Biochemist: A lone tyrosine marks the helical site on this target, a site-specific DNA methylase from Actinomycetota. The binder is an antibody Fv.

The target sequence is MAKGPRISLTERNNSMTAPRFLTLSDVAEELQVSLSQVRALVRSGELPAIQIGGRNQWRIERSRFEEYITERHEQTLEAIASGKLTAKAKAE

The starting antibody is VH: EVQLVQSGAEVKEPGSSVKVSCKASGGFFNFYLVSWVRQAPGQGLEWMGVILPVRSKANYAQKFQGRVTITADESTTTVYMELSSLRSDDTALYYCARDGNNFLLDPSLNAGFDPWGQGTLVTVSS VL: AIRMTQSPSSLSASVGDRVTITCRASQSIGSLLNWYQQKPGKAPKVLIYGASNLQSGVPSRFSGSGSGTDFTLTISRLQPEDFATYYCQQARDLPLSFGGGTKVEIK

This is the structural model for those sequences.
């Protein structure tokens, strides 16, 4: 588990270095969603994450996060092109 | 909390074009779809088209295909709708509206429109 | 394109009444239907999404039901602020489409 103080993703990007691993808070900030929504993505397995130290301390590899974003963009582009959409609140 | 602020009312001549802006503030604009919906006086709601701003990918209702262009400017977090070859039955209140889903979180694209812009009245007169 | 037929086009009701508005899709849309309220001079406001899910901040007297082609919006005890026009909207296919609206007026 990383123990040191954190700098924002904006500050790290300004230093020319992106972190290899993100915390749940880092992901929440980048996606502009709540921490609980990120936890749900991790629990569902949609966003692969690594648990560190046997505590509830999570890290997401940057490459896995970028793949997740790419998949969501592709799904959205396909839906716009095909015109076949799915509502968030579907009950199946 | 995101807000959508639209450009002001316009009076146009038949045959001309109008370009309405929709500026997003208070949140990320690139994680959501934006639709344009119009409402003629005393009439119902009519969907015109949708854009994915981050990829500039749009889809238009057949009725408006060839006359409408929806674009986005990421640097100003603004979506535009341009309607050409105006005629009197294009007089309407034009709304931009955001899909309520962050599509990076949930790939479902239609959880209802929230929020809506305040509307832009376009009057086409002779 | 999926056509949405909404009925009635208008109705008159008193405060306290139970009001029911129906919406029928020209083909099955599953539960992919939204309901909006619009007051004069205002933008529409989403009430119900996904046929039956109440939007945050919307009073519990509003409810939605249905799936497939037939859908219902119910206001269990009409309040003075509920006099408005209501629209259904299918969310399955582009082009998106709205019902023709139901104007709820004071009796």
């Amino acid at each position: 588990m990383a123990k040191g103080p954190r700098i924002s993703l904006t500050e790290r990007n300004n230093s020319m270095t992106a972190p290899r691993f993100l915390t749940l808070s880092d992901v929440a900030e980048e996606l502009q969603v709540s921490l609980s929504q990120v936890r749900a993505l991790v629990r569902s397995g949609e966003l692969p994450a690594i648990q560190i130290g046997g505590r509830n301390q999570w890290r997401i590899e940057r490459s896995r996060f970028e793949e997740y974003i790419t998949e969501r963009h592709e799904q959205t582009l396909e839906a716009i092109a095909s015109g076949k959409l799915t509502a968030k609140a579907k009950a199946e | 909390e995101v807000q959508l602020v639209q450009s002001g009312a316009e009076v146009k001549e038949p045959g001309s074009s109008v370009k309405v802006s929709c500026k997003a503030s208070g949140g990320f604009f690139n994680f959501y779809l934006v639709s344009w919906v119009r409402q003629a006086p005393g009439q119902g709601l009519e969907w015109m088209g949708v854009i994915l701003p981050v990829r500039s990918k749009a889809n238009y209702a057949q009725k408006f295909q060839g006359r409408v262009t929806i674009t986005a400017d990421e640097s100003t977090t603004t979506v535009y709708m341009e309607l050409s070859s105006l005629r009197s039955d294009d007089t309407a209140l034009y709304y931009c509206a955001r899909d309520g889903n962050n599509f990076l979180l949930d790939p479902s694209l239609n959880a209802g429109f929230d929020p809506w812009g305040q509307g832009t009245l376009v009057t086409v007169s002779s | 394109a999926i056509r949405m037929t909404q009925s009635p086009s208008s109705l008159s009701a008193s405060v306290g009444d139970r009001v029911t508005i129906t919406c029928r899709a020209s083909q099955s849309i599953g539960s992919l239907l939204n309901w909006y309220q619009q007051k004069p001079g205002k933008a529409p406001k989403v009430l119900i999404y996904g046929a039956s899910n109440l939007q945050s901040g919307v009073p519990s007297r509003f409810s939605g039901s249905g799936s497939g082609t037939d859908f219902t919006l119910t206001i269990s005890r009409l309040q003075p602020e509920d006099f408005a026009t209501y629209y259904c909207q299918q969310a399955r296919d582009l082009p998106l489409s709205f019902g023709g609206g139901t104007k709820v007026e004071i009796k």

Structural biologist: The structures and binding changes here are all a model's predictions, not observations. Numbering runs sequentially along each chain, and residues not labelled heavy or light are the target's.

Biochemist: The first mutant is heavy P107G, in CDR-H3, where the proline rests against Arg72. What happens?

Structural biologist: The predicted effect is negative. Glycine only grazes Ala87, and heavy Leu104 loses Ile69 and its backbone hydrogen bond to Arg72. Proline's rigidity probably helps shape the loop.

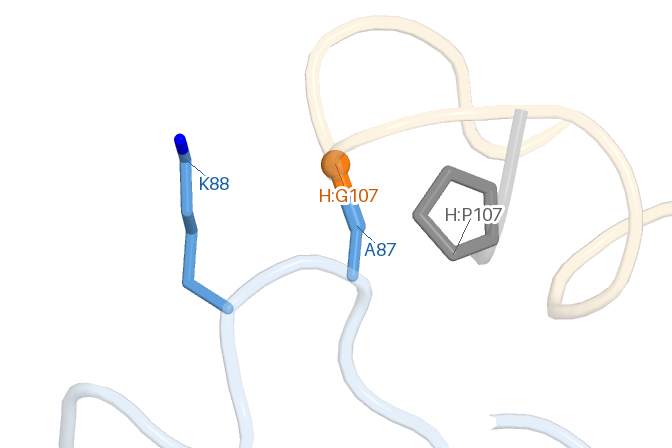
Heavy P107G near Ala87 and Lys88, with the old binder overlaid on the new pose, the old side chain gray, the new orange and target residues blue. Only one of the repeated predictions is pictured each time, with dashes for its possible hydrogen bonds; the text follows the consensus of the predictions, so the two can differ.

Biochemist: What about heavy F28N? That CDR-H1 phenylalanine leans on Gln32.

Structural biologist: Its predicted effect is negative. Asparagine merely brushes Glu30 and Gln32, and the pose shifts. A small amide may offer too little nonpolar surface here.

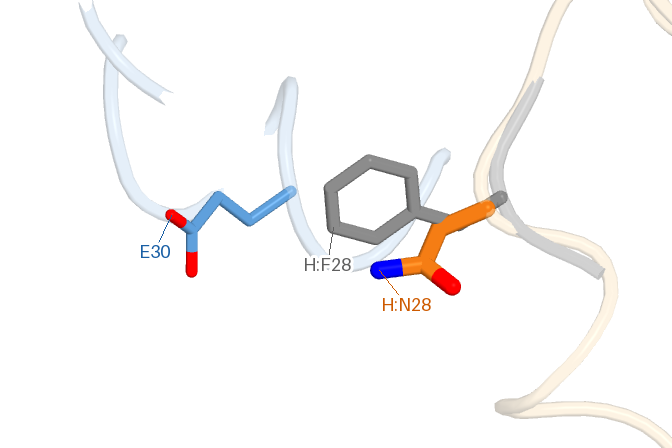
Heavy F28N near Glu30, with the old binder overlaid on the new pose.

Biochemist: And heavy F28L at that Gln32 contact, with light Y49W, where the framework tyrosine has no steady partner?

Structural biologist: The predicted effect is neutral, so the start remains the running best. Leucine keeps Gln32 and tryptophan finds no partner, suggesting that heavy 28 needs no ring.

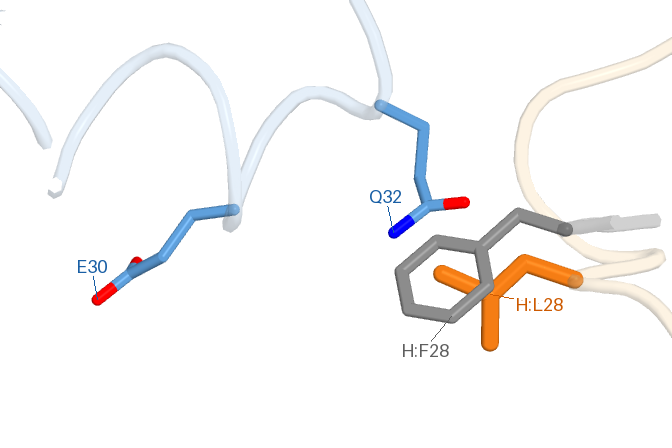
Heavy F28L beside Glu30 and Gln32.

Biochemist: Heavy Leu104, in CDR-H3, touches Leu31 and Ile69, and its backbone hydrogen-bonds to Tyr68 and Arg72. How does heavy L104I fare?

Structural biologist: The predicted effect is positive, making this the running best. Isoleucine retains all that and also nestles against Tyr68 and Arg72. Branching nearer the backbone seems to fit this patch more closely.

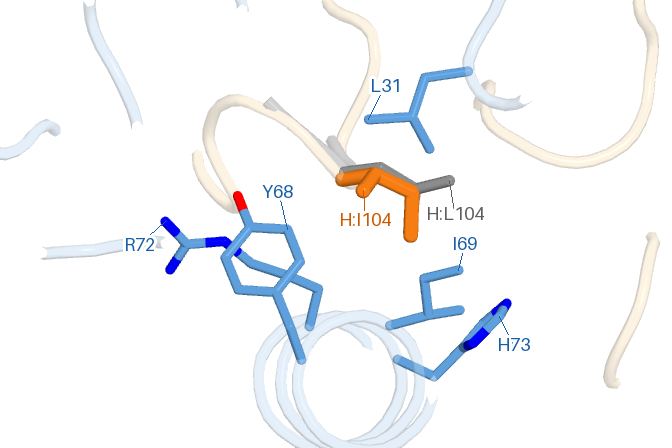
Heavy L104I among Leu31, Tyr68, Ile69, Arg72 and His73.

Biochemist: Next is heavy V54F/K57R in CDR-H2. The valine skims His73, and the lysine lies along Leu77, Ile80 and Ala81.

Structural biologist: Together their predicted effect is negative. Phenylalanine reaches His73 and Leu77, but arginine loses Ala81, the pose moves, and heavy Arg55 leaves His73. The added bulk may crowd the helix, though neither edit is isolated.

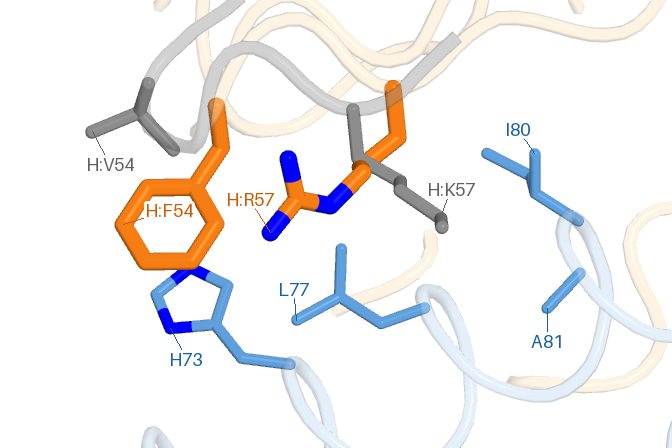
Heavy V54F/K57R beside His73, Leu77, Ile80 and Ala81.

Biochemist: Heavy F28T/F103I replaces the ring on Gln32 and a CDR-H3 ring on His73 and Thr76. What follows?

Structural biologist: The predicted effect is positive, and both edits join the running best. Threonine holds Gln32, isoleucine keeps only Thr76, and heavy Val54 settles against His73 in a shifted pose. Smaller side chains may let the loops seat better, but the credit can't be divided.

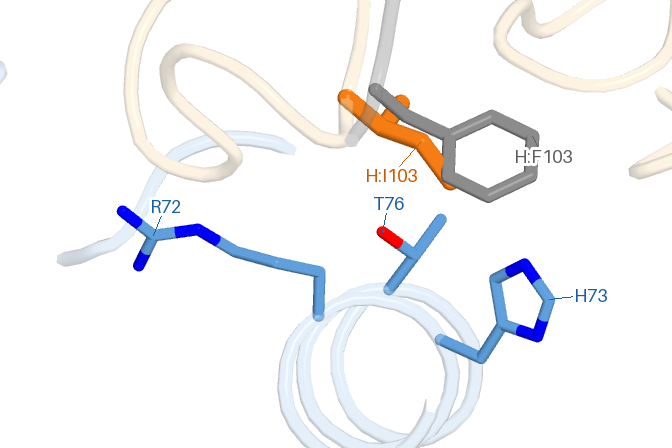
Heavy F103I beside Arg72, His73 and Thr76.

Biochemist: Now heavy L109G with light L32A. The heavy leucine has no steady contact by this point, and the light one, in CDR-L1, touches Thr86.

Structural biologist: This pair's predicted effect is positive, so it carries forward. Glycine lightly meets Thr86, and alanine sits against Ala87. Trimming the pair perhaps makes room for that stretch of the target.

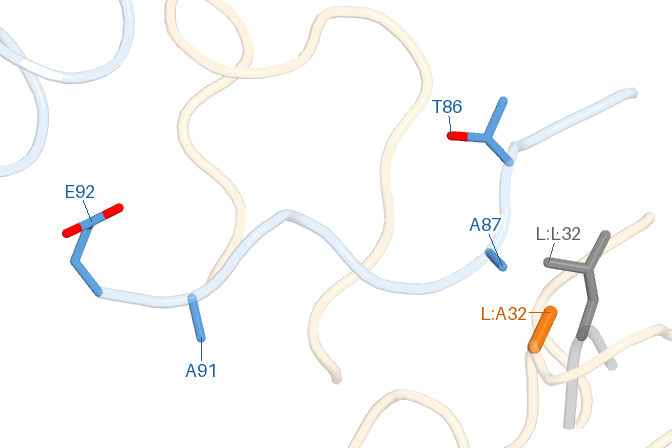
Light L32A near Thr86, Ala87, Ala91 and Glu92.

Biochemist: Heavy Ser108, in CDR-H3, hydrogen-bonds to Thr86 through both backbone and side chain. What does heavy S108Y do?

Structural biologist: It has a positive predicted effect and becomes the running best. Tyrosine gives up those bonds, lies across Thr86, Ala87 and Lys90, and hydrogen-bonds to Lys90. Light Arg92 also gains Ala89 and a salt bridge to Glu92. Broader coverage of the target's tail probably helps.

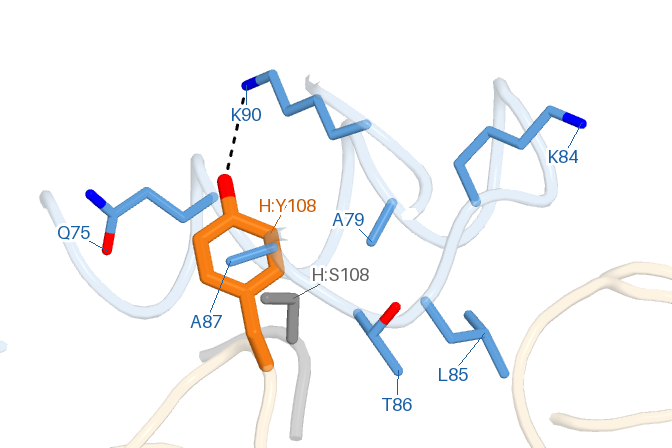
Heavy S108Y with Gln75, Ala79, Lys84, Leu85, Thr86, Ala87 and Lys90.

Biochemist: And heavy N102M? This CDR-H3 asparagine hydrogen-bonds to the Leu31 backbone and touches Val33.

Structural biologist: The predicted effect is strongly negative. Methionine hardly reaches Arg72, the pose shifts, and heavy Ile104 loses Leu31 and Tyr68. Methionine cannot replace the amide's hydrogen bond, which likely anchors the loop.

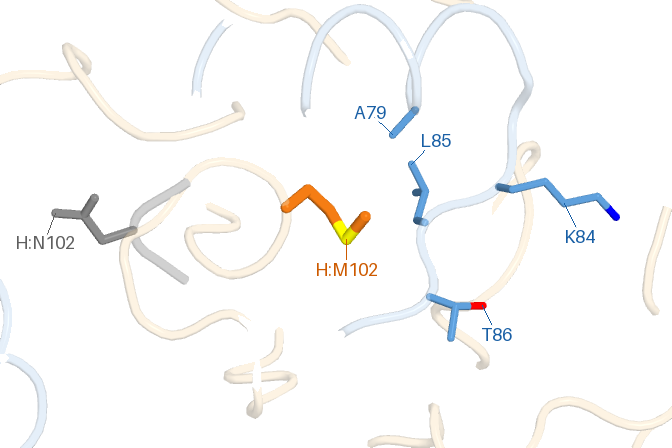
Heavy N102M near Ala79, Lys84, Leu85 and Thr86, with the old binder overlaid on the new pose.

Biochemist: Heavy I104L restores leucine where isoleucine meets Leu31, Tyr68, Ile69 and Arg72. How does that go?

Structural biologist: The predicted effect is negative. The backbone bonds survive, but the side chain loses Tyr68, and heavy Asn102 slips off Val33. Shape again seems to matter, since these residues are isomers.

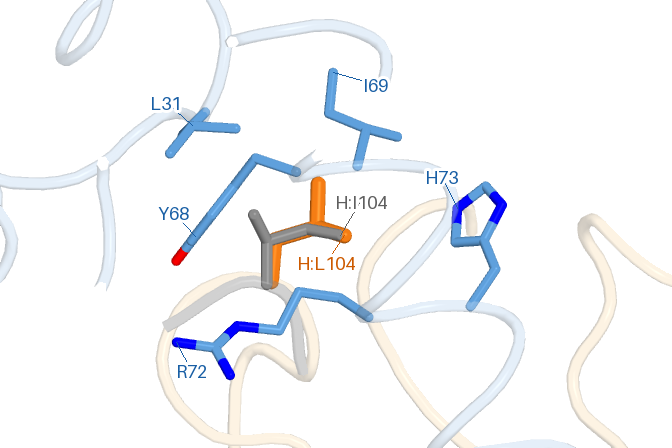
Heavy I104L among Leu31, Tyr68, Ile69, Arg72 and His73.

Biochemist: What of light R92Q, in CDR-L3? Arginine bonds backbone to backbone with Leu85, touches Ala89 and pairs with Glu92, but sits near the like-charged Lys84.

Structural biologist: The predicted effect is neutral, and arginine stays. Glutamine keeps Leu85 and Ala89 while shedding both salt bridge and repulsion, which may cancel out.

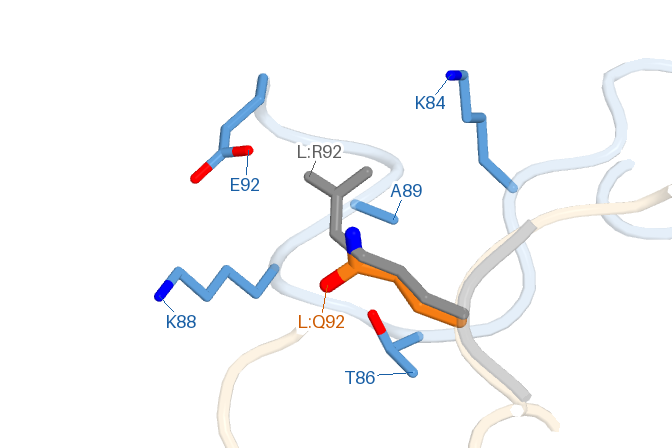
Light R92Q near Lys84, Thr86, Lys88, Ala89 and Glu92.

Biochemist: Take heavy F31L with light L96V. The CDR-H1 phenylalanine covers Glu30 and Leu31, while the CDR-L3 leucine grazes Leu85.

Structural biologist: For that mutant the predicted effect is negative. The new leucine trades Glu30 for Gln32, valine has no steady contact, and heavy Lys57 loses Ile80. Either reduction could loosen the fit.

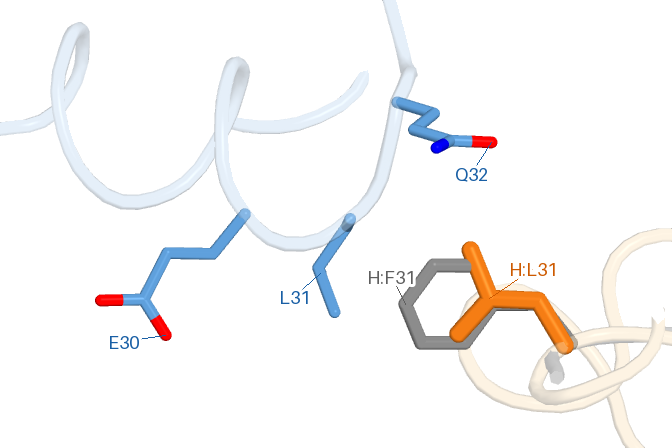
Heavy F31L beside Glu30, Leu31 and Gln32.

Biochemist: Heavy Y108R replaces the tyrosine spanning Thr86, Ala87 and Lys90. What changes?

Structural biologist: The predicted effect is neutral, so tyrosine remains. Arginine loses Lys90 but contacts Ala79, Thr86 and Ala87, and hydrogen-bonds to the backbones of Lys84, Leu85 and Ala87. Apparently either long side chain can hold this stretch.

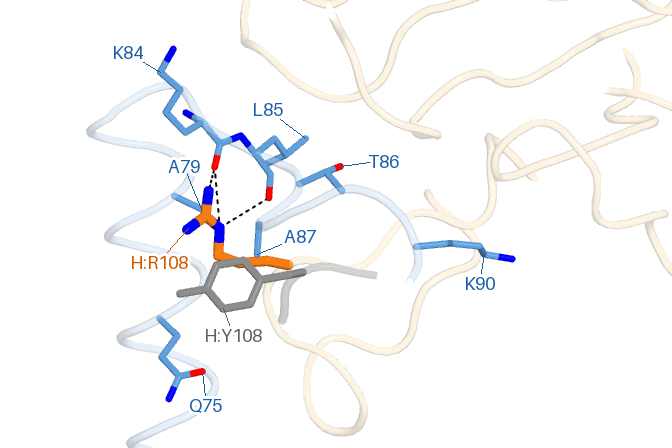
Heavy Y108R with Gln75, Ala79, Lys84, Leu85, Thr86, Ala87 and Lys90.

Biochemist: And heavy V54I/R55P? Both old residues touch His73, and the arginine also meets Leu77 and forms a salt bridge with Glu74.

Structural biologist: They give a negative predicted effect. Isoleucine's backbone bonds to His73, but proline retains only Leu77. Losing the salt bridge is a plausible cause, though the edits come together.

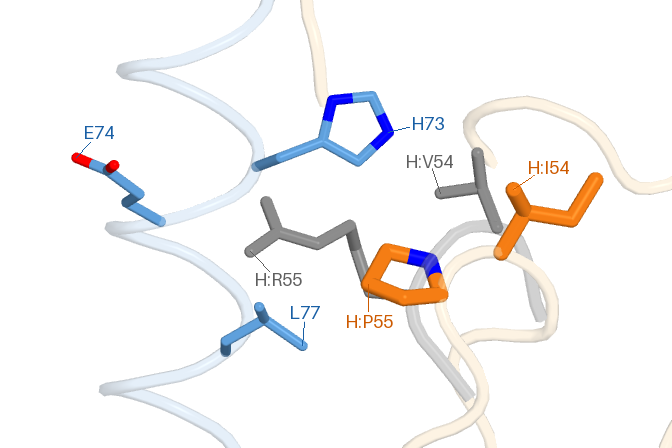
Heavy V54I/R55P beside His73, Glu74 and Leu77.

Biochemist: Consider heavy F31Y, at the Glu30 and Leu31 contact, with light L94I. That CDR-L3 leucine touches Ile80, Gly83 and Leu85, and bonds to the Gly83 backbone.

Structural biologist: Neither is kept, as the predicted effect is neutral. Isoleucine preserves those contacts, while the new tyrosine keeps only Leu31. Heavy Tyr108 loses Lys90 but gains Ala79, so small gains and losses may balance.

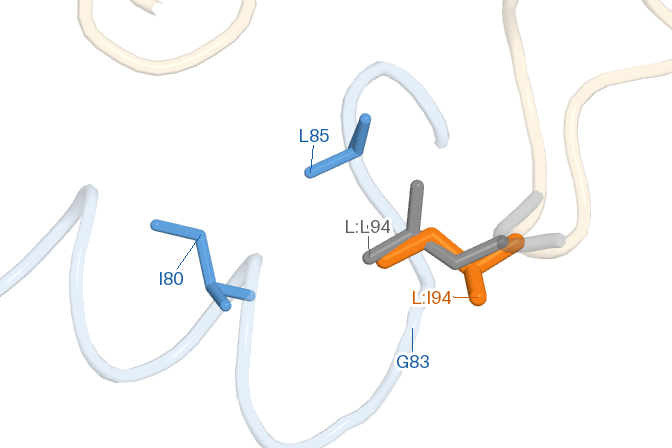
Light L94I beside Ile80, Gly83 and Leu85.

Biochemist: Heavy Asn59, in CDR-H2, hydrogen-bonds to the Ile80 backbone. What about heavy N59G?

Structural biologist: The predicted effect is neutral, leaving the running best unchanged. Glycine loses the bond and scarcely meets Ile80. The contacts don't explain why this costs so little.

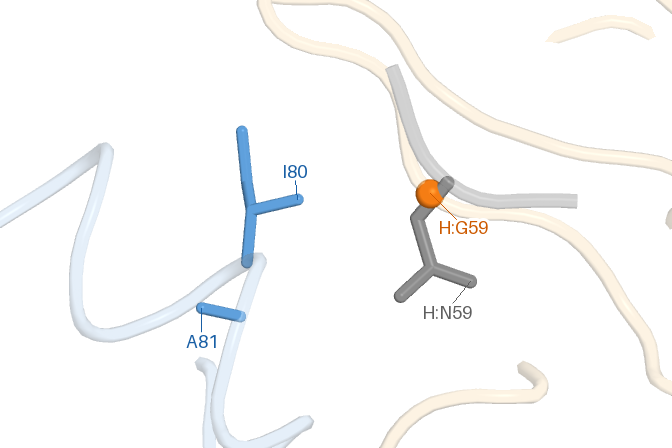
Heavy N59G near Ile80 and Ala81.

Biochemist: Which design is best overall?

Structural biologist: The one carrying heavy F28T/F103I/L104I/S108Y/L109G and light L32A. Its predicted binding is far better than the start's, and its modelled interface is confident.

Its sequence is VH: EVQLVQSGAEVKEPGSSVKVSCKASGGTFNFYLVSWVRQAPGQGLEWMGVILPVRSKANYAQKFQGRVTITADESTTTVYMELSSLRSDDTALYYCARDGNNIILDPYGNAGFDPWGQGTLVTVSS VL: AIRMTQSPSSLSASVGDRVTITCRASQSIGSALNWYQQKPGKAPKVLIYGASNLQSGVPSRFSGSGSGTDFTLTISRLQPEDFATYYCQQARDLPLSFGGGTKVEIK

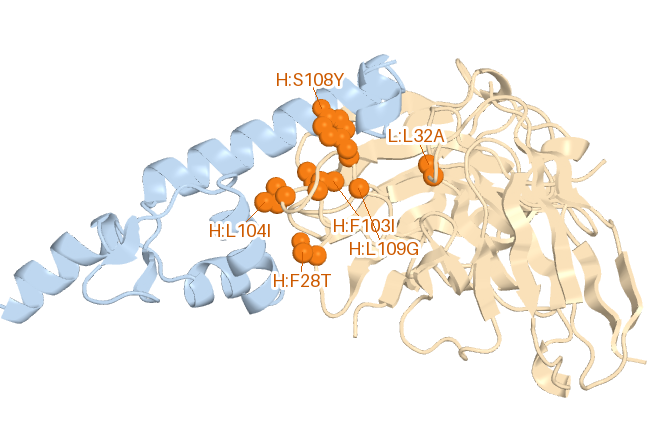
The final complex, with the target pale blue, the binder pale orange and the side chains that differ from the start as orange spheres.

Biochemist: So what does this target want from a binder?

Structural biologist: The predictions favor a CDR-H3 with asparagine at heavy 102 bonding to the Leu31 backbone, isoleucine at heavy 104 against Tyr68, and proline at heavy 107. Heavy Leu105 covers Val33, Gln37 and Leu41, though it is never varied. Heavy 108 suits a long side chain able to hydrogen-bond, either tyrosine or arginine.

Around that core, they favor keeping an aromatic ring at heavy 31, heavy Arg55 beside Glu74, and CDR-L3's backbone bonds to Gly83 and Leu85. Smaller residues do well as pairs, at heavy 28 and 103 and at heavy 109 and light 32. Heavy 59 and light 92 look tolerant.

They disfavor asparagine at heavy 28, glycine at heavy 107, the bulkier pair at heavy 54 and 57, and above all methionine in place of heavy Asn102.